User: A phenylalanine at the very end of the target's chain sits in the site this nanobody covers. The target is a bacterial acylphosphatase.

Target: MPSIKRIHLIIHGIVQGVNFRFSTRQKALSLGLKGWVRNKKDGSVEAVAEGSEEAISEFIKWCNIGPEMANVTKVQIKEVTASSMLGKFSIEF

Starting nanobody: QVQLQESGGGLVQPGGSLTLSCAASGYTKGIYLMGWFRQAPGKENEGVAAIFTGDGYTTYADSVKGRFTISRDNAKDTVYLRMNSLKPEDTAIYYCASAQLLPDGKTEREYWGQGTQVTVSS

Reply: That is the target's Phe93, which lies against the binder's Leu33, Ala50, Ala97 and Glu110. All structures and binding outcomes here are computational estimates, not measurements. Numbering is sequential along each chain, not an antibody scheme. Mutated residues are always the binder's, and their contact partners the target's.

User: Tyr57 in CDR2 rests on Lys88 and hydrogen-bonds to its backbone. Is the Tyr57Arg variant worse at binding than the starting design?

Reply: Yes, it is predicted to be worse. No reliable pose emerges, but the target's nearby Arg25 and Lys88 may repel another positive charge.

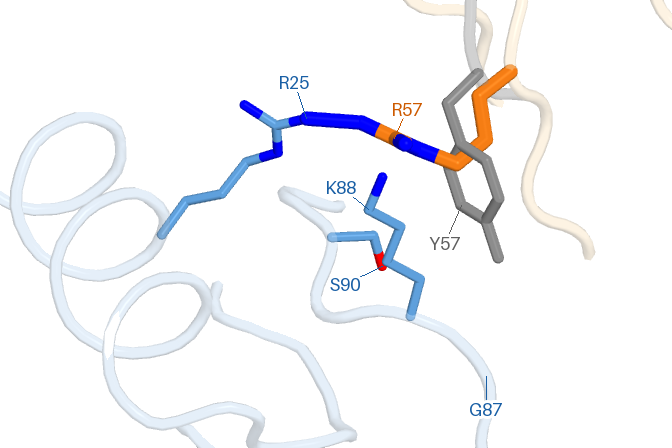
Tyr57Arg, with the old side chain gray, the new one orange, and target residues including Arg25 and Lys88 blue. Only one of the repeated predictions is pictured each time, with dashes for its possible hydrogen bonds; a bond that most other predictions lack is treated as absent in the text.

User: Leu101 in CDR3 touches Asn19. Is Tyr57Leu+Leu101Lys an upgrade?

Reply: No, a predicted downgrade. The pose is uncertain, and this trial alone cannot separate the two mutations.

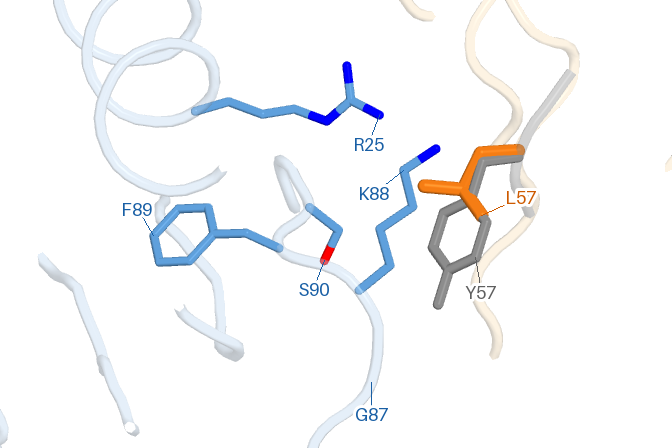
Tyr57Leu, overlaid on the earlier pose near target Arg25 and Lys88.

User: Would Tyr57Leu alone help or hurt the interaction?

Reply: Neither, really, as modelled, so Tyr57 stays. Leucine still touches Lys88 without the hydrogen bond, suggesting that bond is dispensable and implicating Leu101Lys in the previous loss.

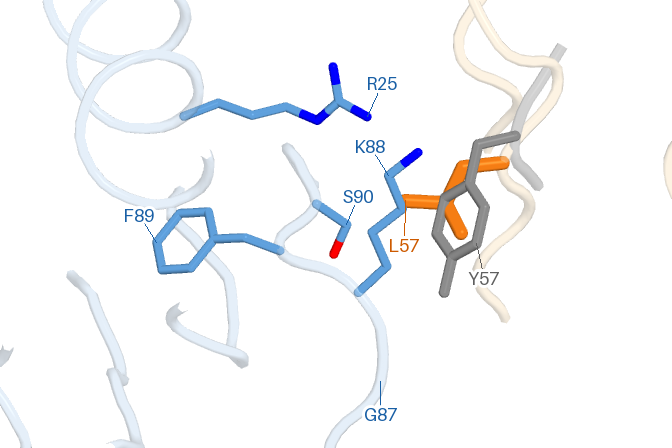
Tyr57Leu beside target Lys88 and Ser90.

User: Glu108 in CDR3 pairs backbones with Gly17 and forms a salt bridge with Arg21. I'm worried Glu108Asp might wreck binding. Should I be?

Reply: No, it is predicted to enhance it, and becomes the running best. Aspartate keeps those contacts, lies against Asn19, and adds hydrogen bonds to the backbones of Val18 and Asn19. The shorter side chain probably seats its carboxylate in this target loop.

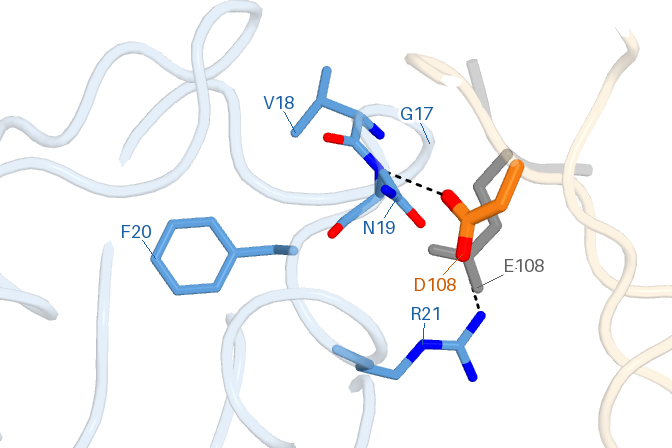
Glu108Asp beside target Gly17 through Arg21.

User: Phe52 in CDR2 lies against Arg25, Ser90 and Ile91. Tell me if Phe52Asp compromises binding.

Reply: It doesn't; it strengthens predicted binding and is carried forward. Asp52 forms a salt bridge with Arg25. The binder's Tyr57 now reaches Ser90 and its Thr59 reaches Glu92, though its Glu110 leaves Phe93. Charge pairing apparently outweighs the lost aromatic packing.

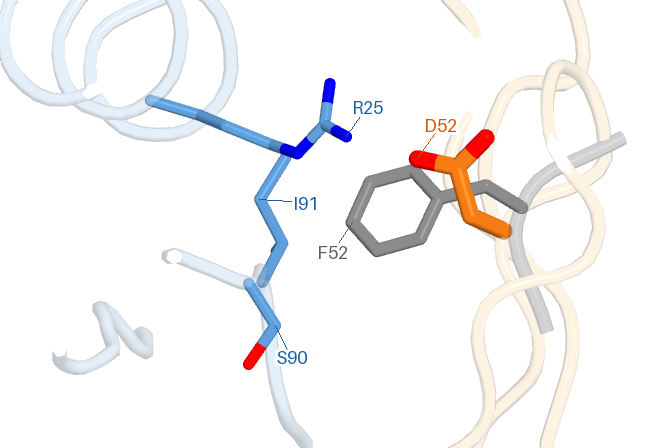
Phe52Asp beside target Arg25, Ser90 and Ile91.

User: Lys106 in CDR3 touches Met69 and pairs with Glu68. Could you let me know whether Lys106Arg is likely to hurt the interaction?

Reply: Yes, it is expected to hurt badly. There is no dependable pose to inspect. Since the charge is unchanged, arginine's broader tip may be the problem.

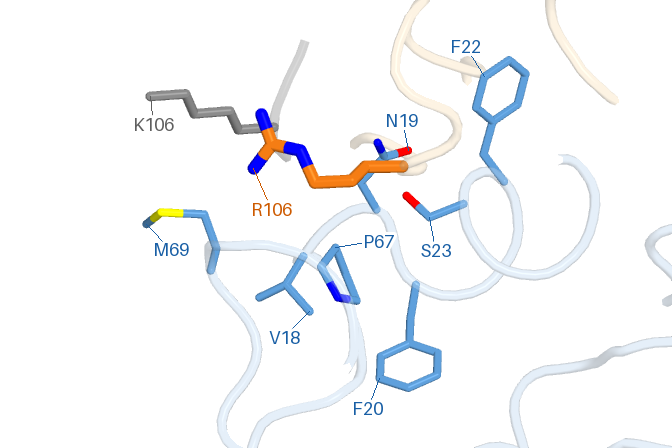
Lys106Arg, overlaid on the earlier pose near target Asn19 and Met69.

User: Thr107 only grazes Gly17, Val18 and Asn19. Is the Thr107Ile variant worse at binding than the running best?

Reply: Yes, far worse in the prediction. Isoleucine just brushes Gly17, the binder's Asp108 loses its backbone bond to Gly17, and the contacts with target Ser90 and Glu92 disappear. Threonine may help hold CDR3 in shape.

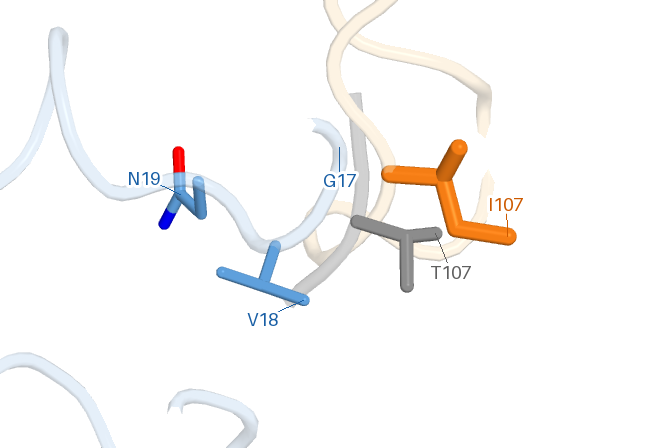
Thr107Ile beside target Gly17, Val18 and Asn19.

User: Asp108 holds the Gly17 to Asn19 loop and Arg21. Is Asp108Ser an upgrade?

Reply: No, a large predicted downgrade, without a trustworthy pose. Serine's neutral hydroxyl presumably cannot replace a carboxylate serving both loop and arginine.

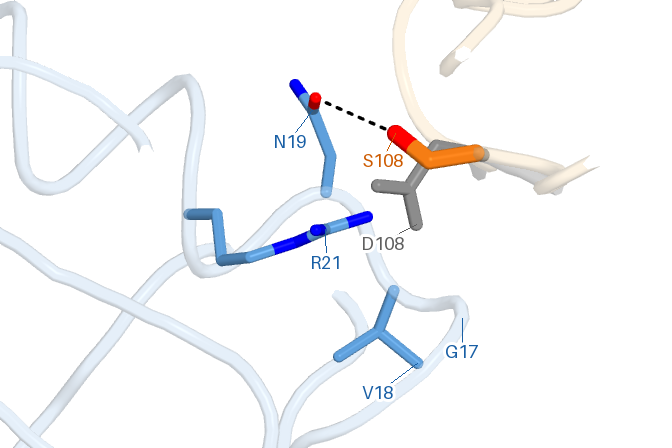
Asp108Ser beside target Gly17, Asn19 and Arg21.

User: Asp55 in CDR2 forms salt bridges with Arg25 and Lys88. Would Asp55Tyr help or hurt?

Reply: Hurt, and heavily, by the prediction. Tyrosine only skims Arg25, and losing both bridges is the likely cost.

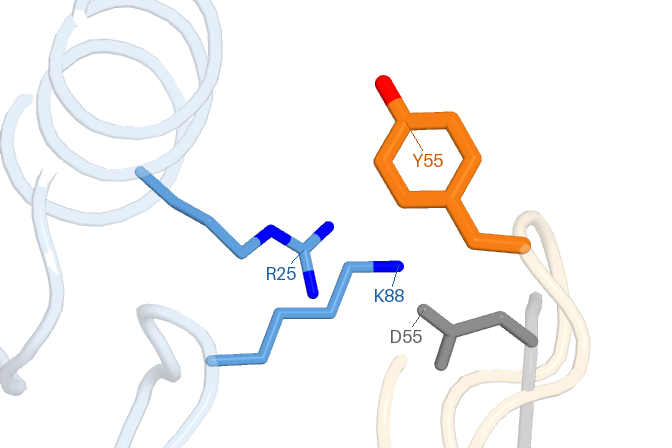
Asp55Tyr beside target Arg25 and Lys88.

User: Met34 in CDR1 hardly reaches Phe93. Should I worry that Met34Glu might wreck binding?

Reply: Yes, binding is predicted to worsen sharply. Glutamate hardly reaches it either, but the binder shifts: its Tyr32 leaves Phe22 and Ile91 and its Ala50 leaves Phe93, while its Ala99 and Asp108 gain contacts. A charge at this probably inward-facing position may disturb the fold.

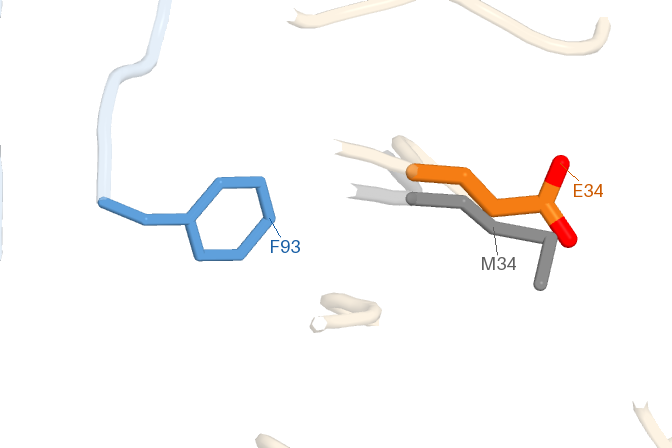
Met34Glu beside target Phe93.

User: Glu110 in CDR3 leans on Arg21 and forms a salt bridge with it. Tell me if Glu110Asp compromises binding.

Reply: It doesn't; computed binding strengthens, and Asp110 joins the running best. The bridge remains while the packing goes. A shorter acid may be cheaper to hold still, though the contacts alone don't explain the gain.

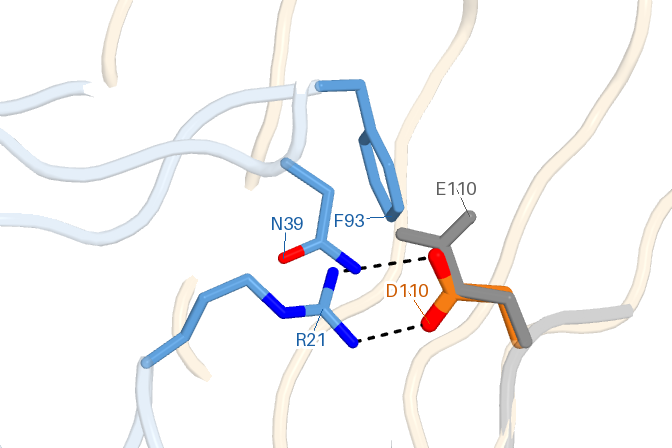
Glu110Asp beside target Arg21, Asn39 and Phe93.

User: Tyr57 now touches Ser90 as well as Lys88. Is Tyr57Glu likely to hurt the interaction?

Reply: No, the predicted interaction stays about the same, and tyrosine is kept. Glutamate touches Lys88 but forms no salt bridge. Its favorable charge may offset the lost hydrogen bond and Ser90 contact.

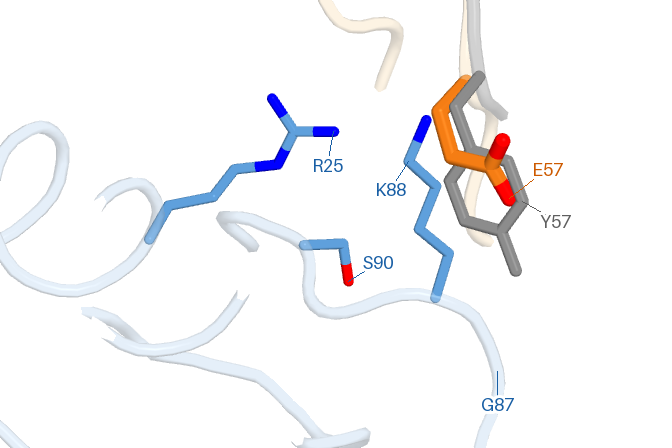
Tyr57Glu beside target Arg25, Lys88 and Ser90.

User: Back to Asp108, on the target loop and Arg21. Is the Asp108Leu variant worse at binding than the running best?

Reply: Yes, it is predicted to be much worse. Its placement is unresolved, but leucine's side chain offers neither charge nor hydrogen bonds, which again points to a need for the carboxylate.

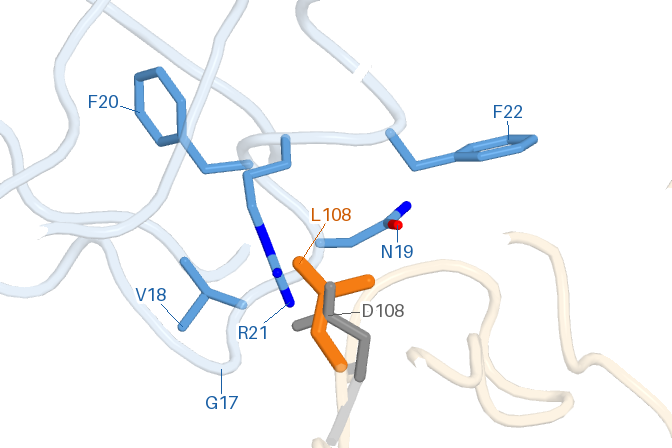
Asp108Leu, overlaid on the earlier pose near target Gly17 through Phe22.

User: Gly105 in CDR3 now only brushes Asn19, while Tyr57 still meets Lys88 and Ser90. Is Tyr57Gln+Gly105Gln an upgrade?

Reply: Yes, a predicted upgrade, and both are carried forward. Gln57 keeps tyrosine's contacts and adds a hydrogen bond to Arg25, while Gln105 stays at the fringe of Asn19. The new bond may contribute, but neither mutation is tested alone.

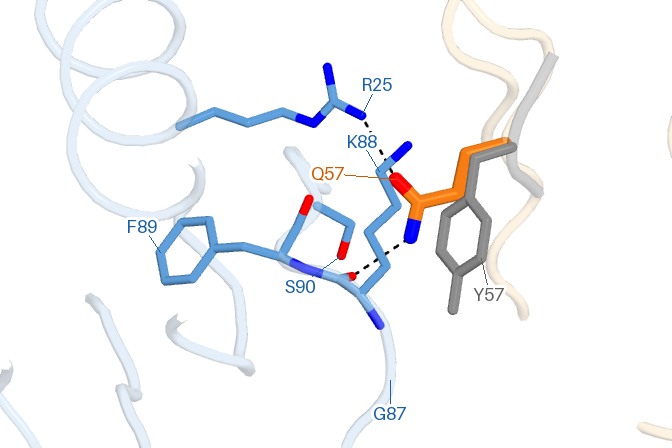
Tyr57Gln beside target Arg25, Lys88 and Ser90.

User: Ser98 in CDR3 has only a glancing contact with Phe93. Would Ser98Arg help or hurt?

Reply: Hurt, severely, as modelled. Arginine's contact is just as slight. The binder's Tyr32 loses Arg21, Phe22 and Ile91, while its Ile31 and Ala99 move onto Phe22. The added bulk probably displaces the binding loops.

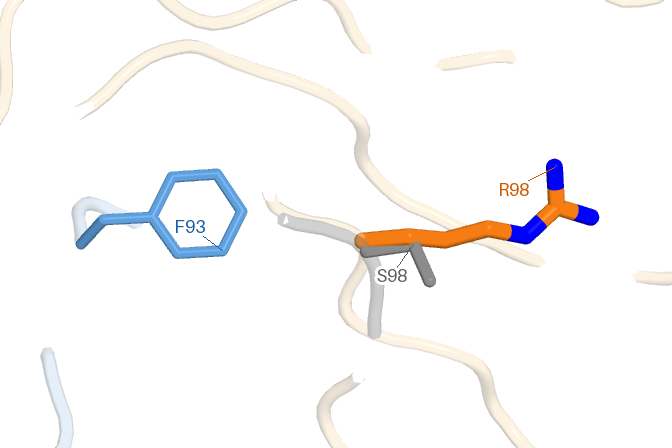
Ser98Arg beside target Phe93.

User: Tyr32 in CDR1 sits against Phe22 and Ile91 and now hydrogen-bonds to Arg21. I'm worried Tyr32Leu might wreck binding. Should I be?

Reply: Yes, binding is predicted to worsen. Leucine keeps only Phe22, and other contacts reshuffle. Tyrosine's ring and hydroxyl seem better suited to spanning this partly oily, partly charged patch.

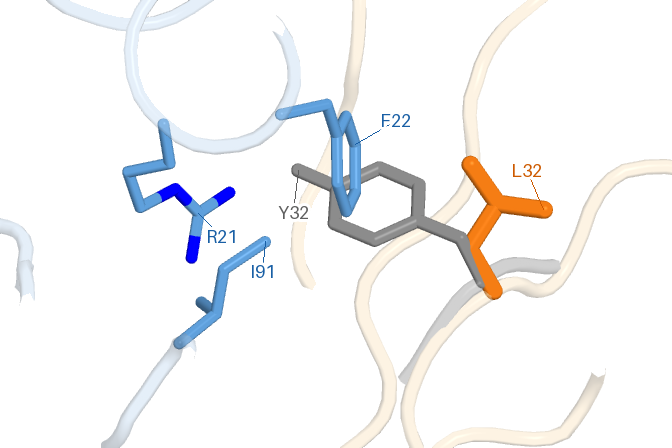
Tyr32Leu beside target Arg21, Phe22 and Ile91.

User: Asp110 pairs with Arg21. Tell me if Asp110Leu compromises binding.

Reply: Yes, predicted binding is badly compromised. Leucine merely grazes Phe93, and the binder's Tyr32 loses its bond to Arg21. The missing salt bridge is the likely cause.

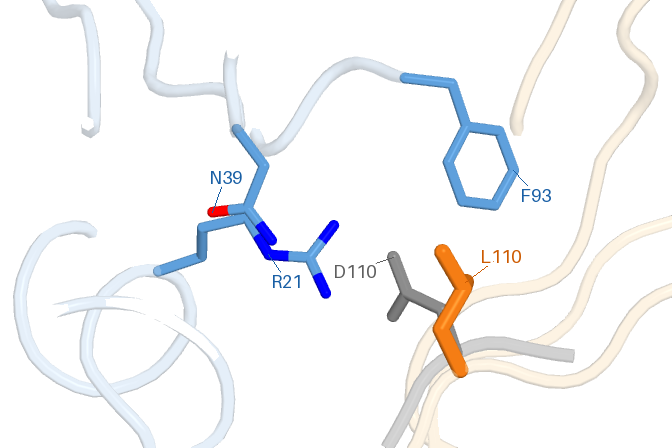
Asp110Leu beside target Arg21, Asn39 and Phe93.

User: Could you let me know whether Asp110Ile, at the same spot, is likely to hurt?

Reply: Yes, it is expected to hurt greatly. Isoleucine does rest against Arg21, so contact alone apparently cannot substitute for charge.

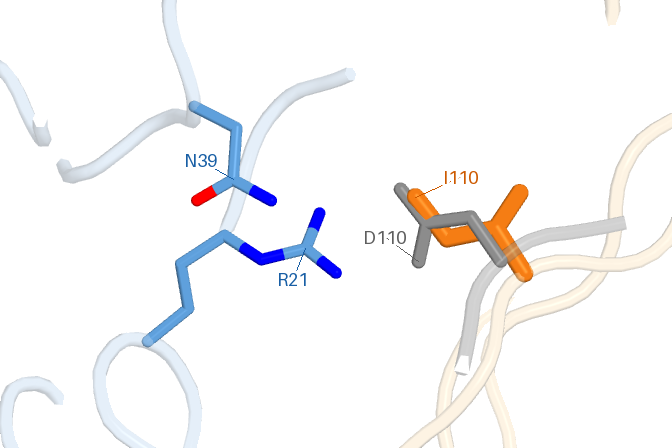
Asp110Ile beside target Arg21 and Asn39.

User: Which design comes out best overall?

Reply: The one carrying Phe52Asp+Tyr57Gln+Gly105Gln+Glu108Asp+Glu110Asp. It is predicted to bind far better than the start, with a confidently modelled interface.

Final nanobody: QVQLQESGGGLVQPGGSLTLSCAASGYTKGIYLMGWFRQAPGKENEGVAAIDTGDGQTTYADSVKGRFTISRDNAKDTVYLRMNSLKPEDTAIYYCASAQLLPDQKTDRDYWGQGTQVTVSS

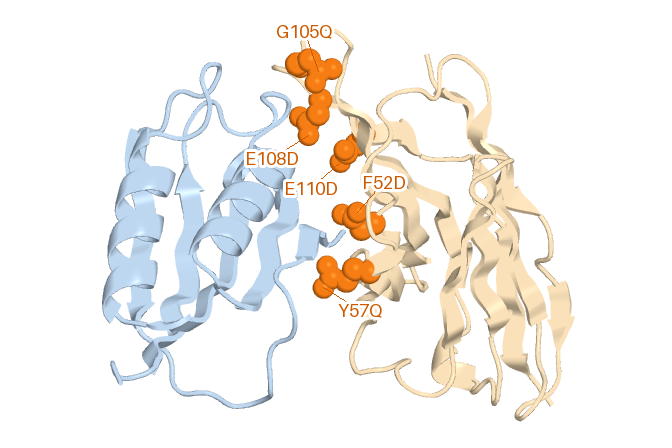
The whole final complex, with the target pale blue, the binder pale orange, and side chains that differ from the start as orange spheres.

User: What does this target want from a binder?

Reply: The predictions favor short acids facing its arginines. The binder's Asp108 and Asp110 pair with Arg21, with Asp108 also gripping the Gly17 to Asn19 backbone. At both positions aspartate beats glutamate, and the neutral replacements tried fare far worse. The binder's Asp52 and Asp55 pair with Arg25, and Asp55 also reaches Lys88.

They also favor the binder's Tyr32 against Phe22 and Ile91, and its Lys106 beside Glu68. Its Leu33, Ala50 and Ala97 give Phe93 a nonpolar seat, though no trial varies them. Binder position 57 is more tolerant, accepting tyrosine, leucine or glutamate, with glutamine in the best design.

The predictions argue against arginine at binder positions 57 and 106, and probably lysine at 101. They also favor keeping the binder's Met34, Ser98 and Thr107, which scarcely meet the target but appear to support the residues that do.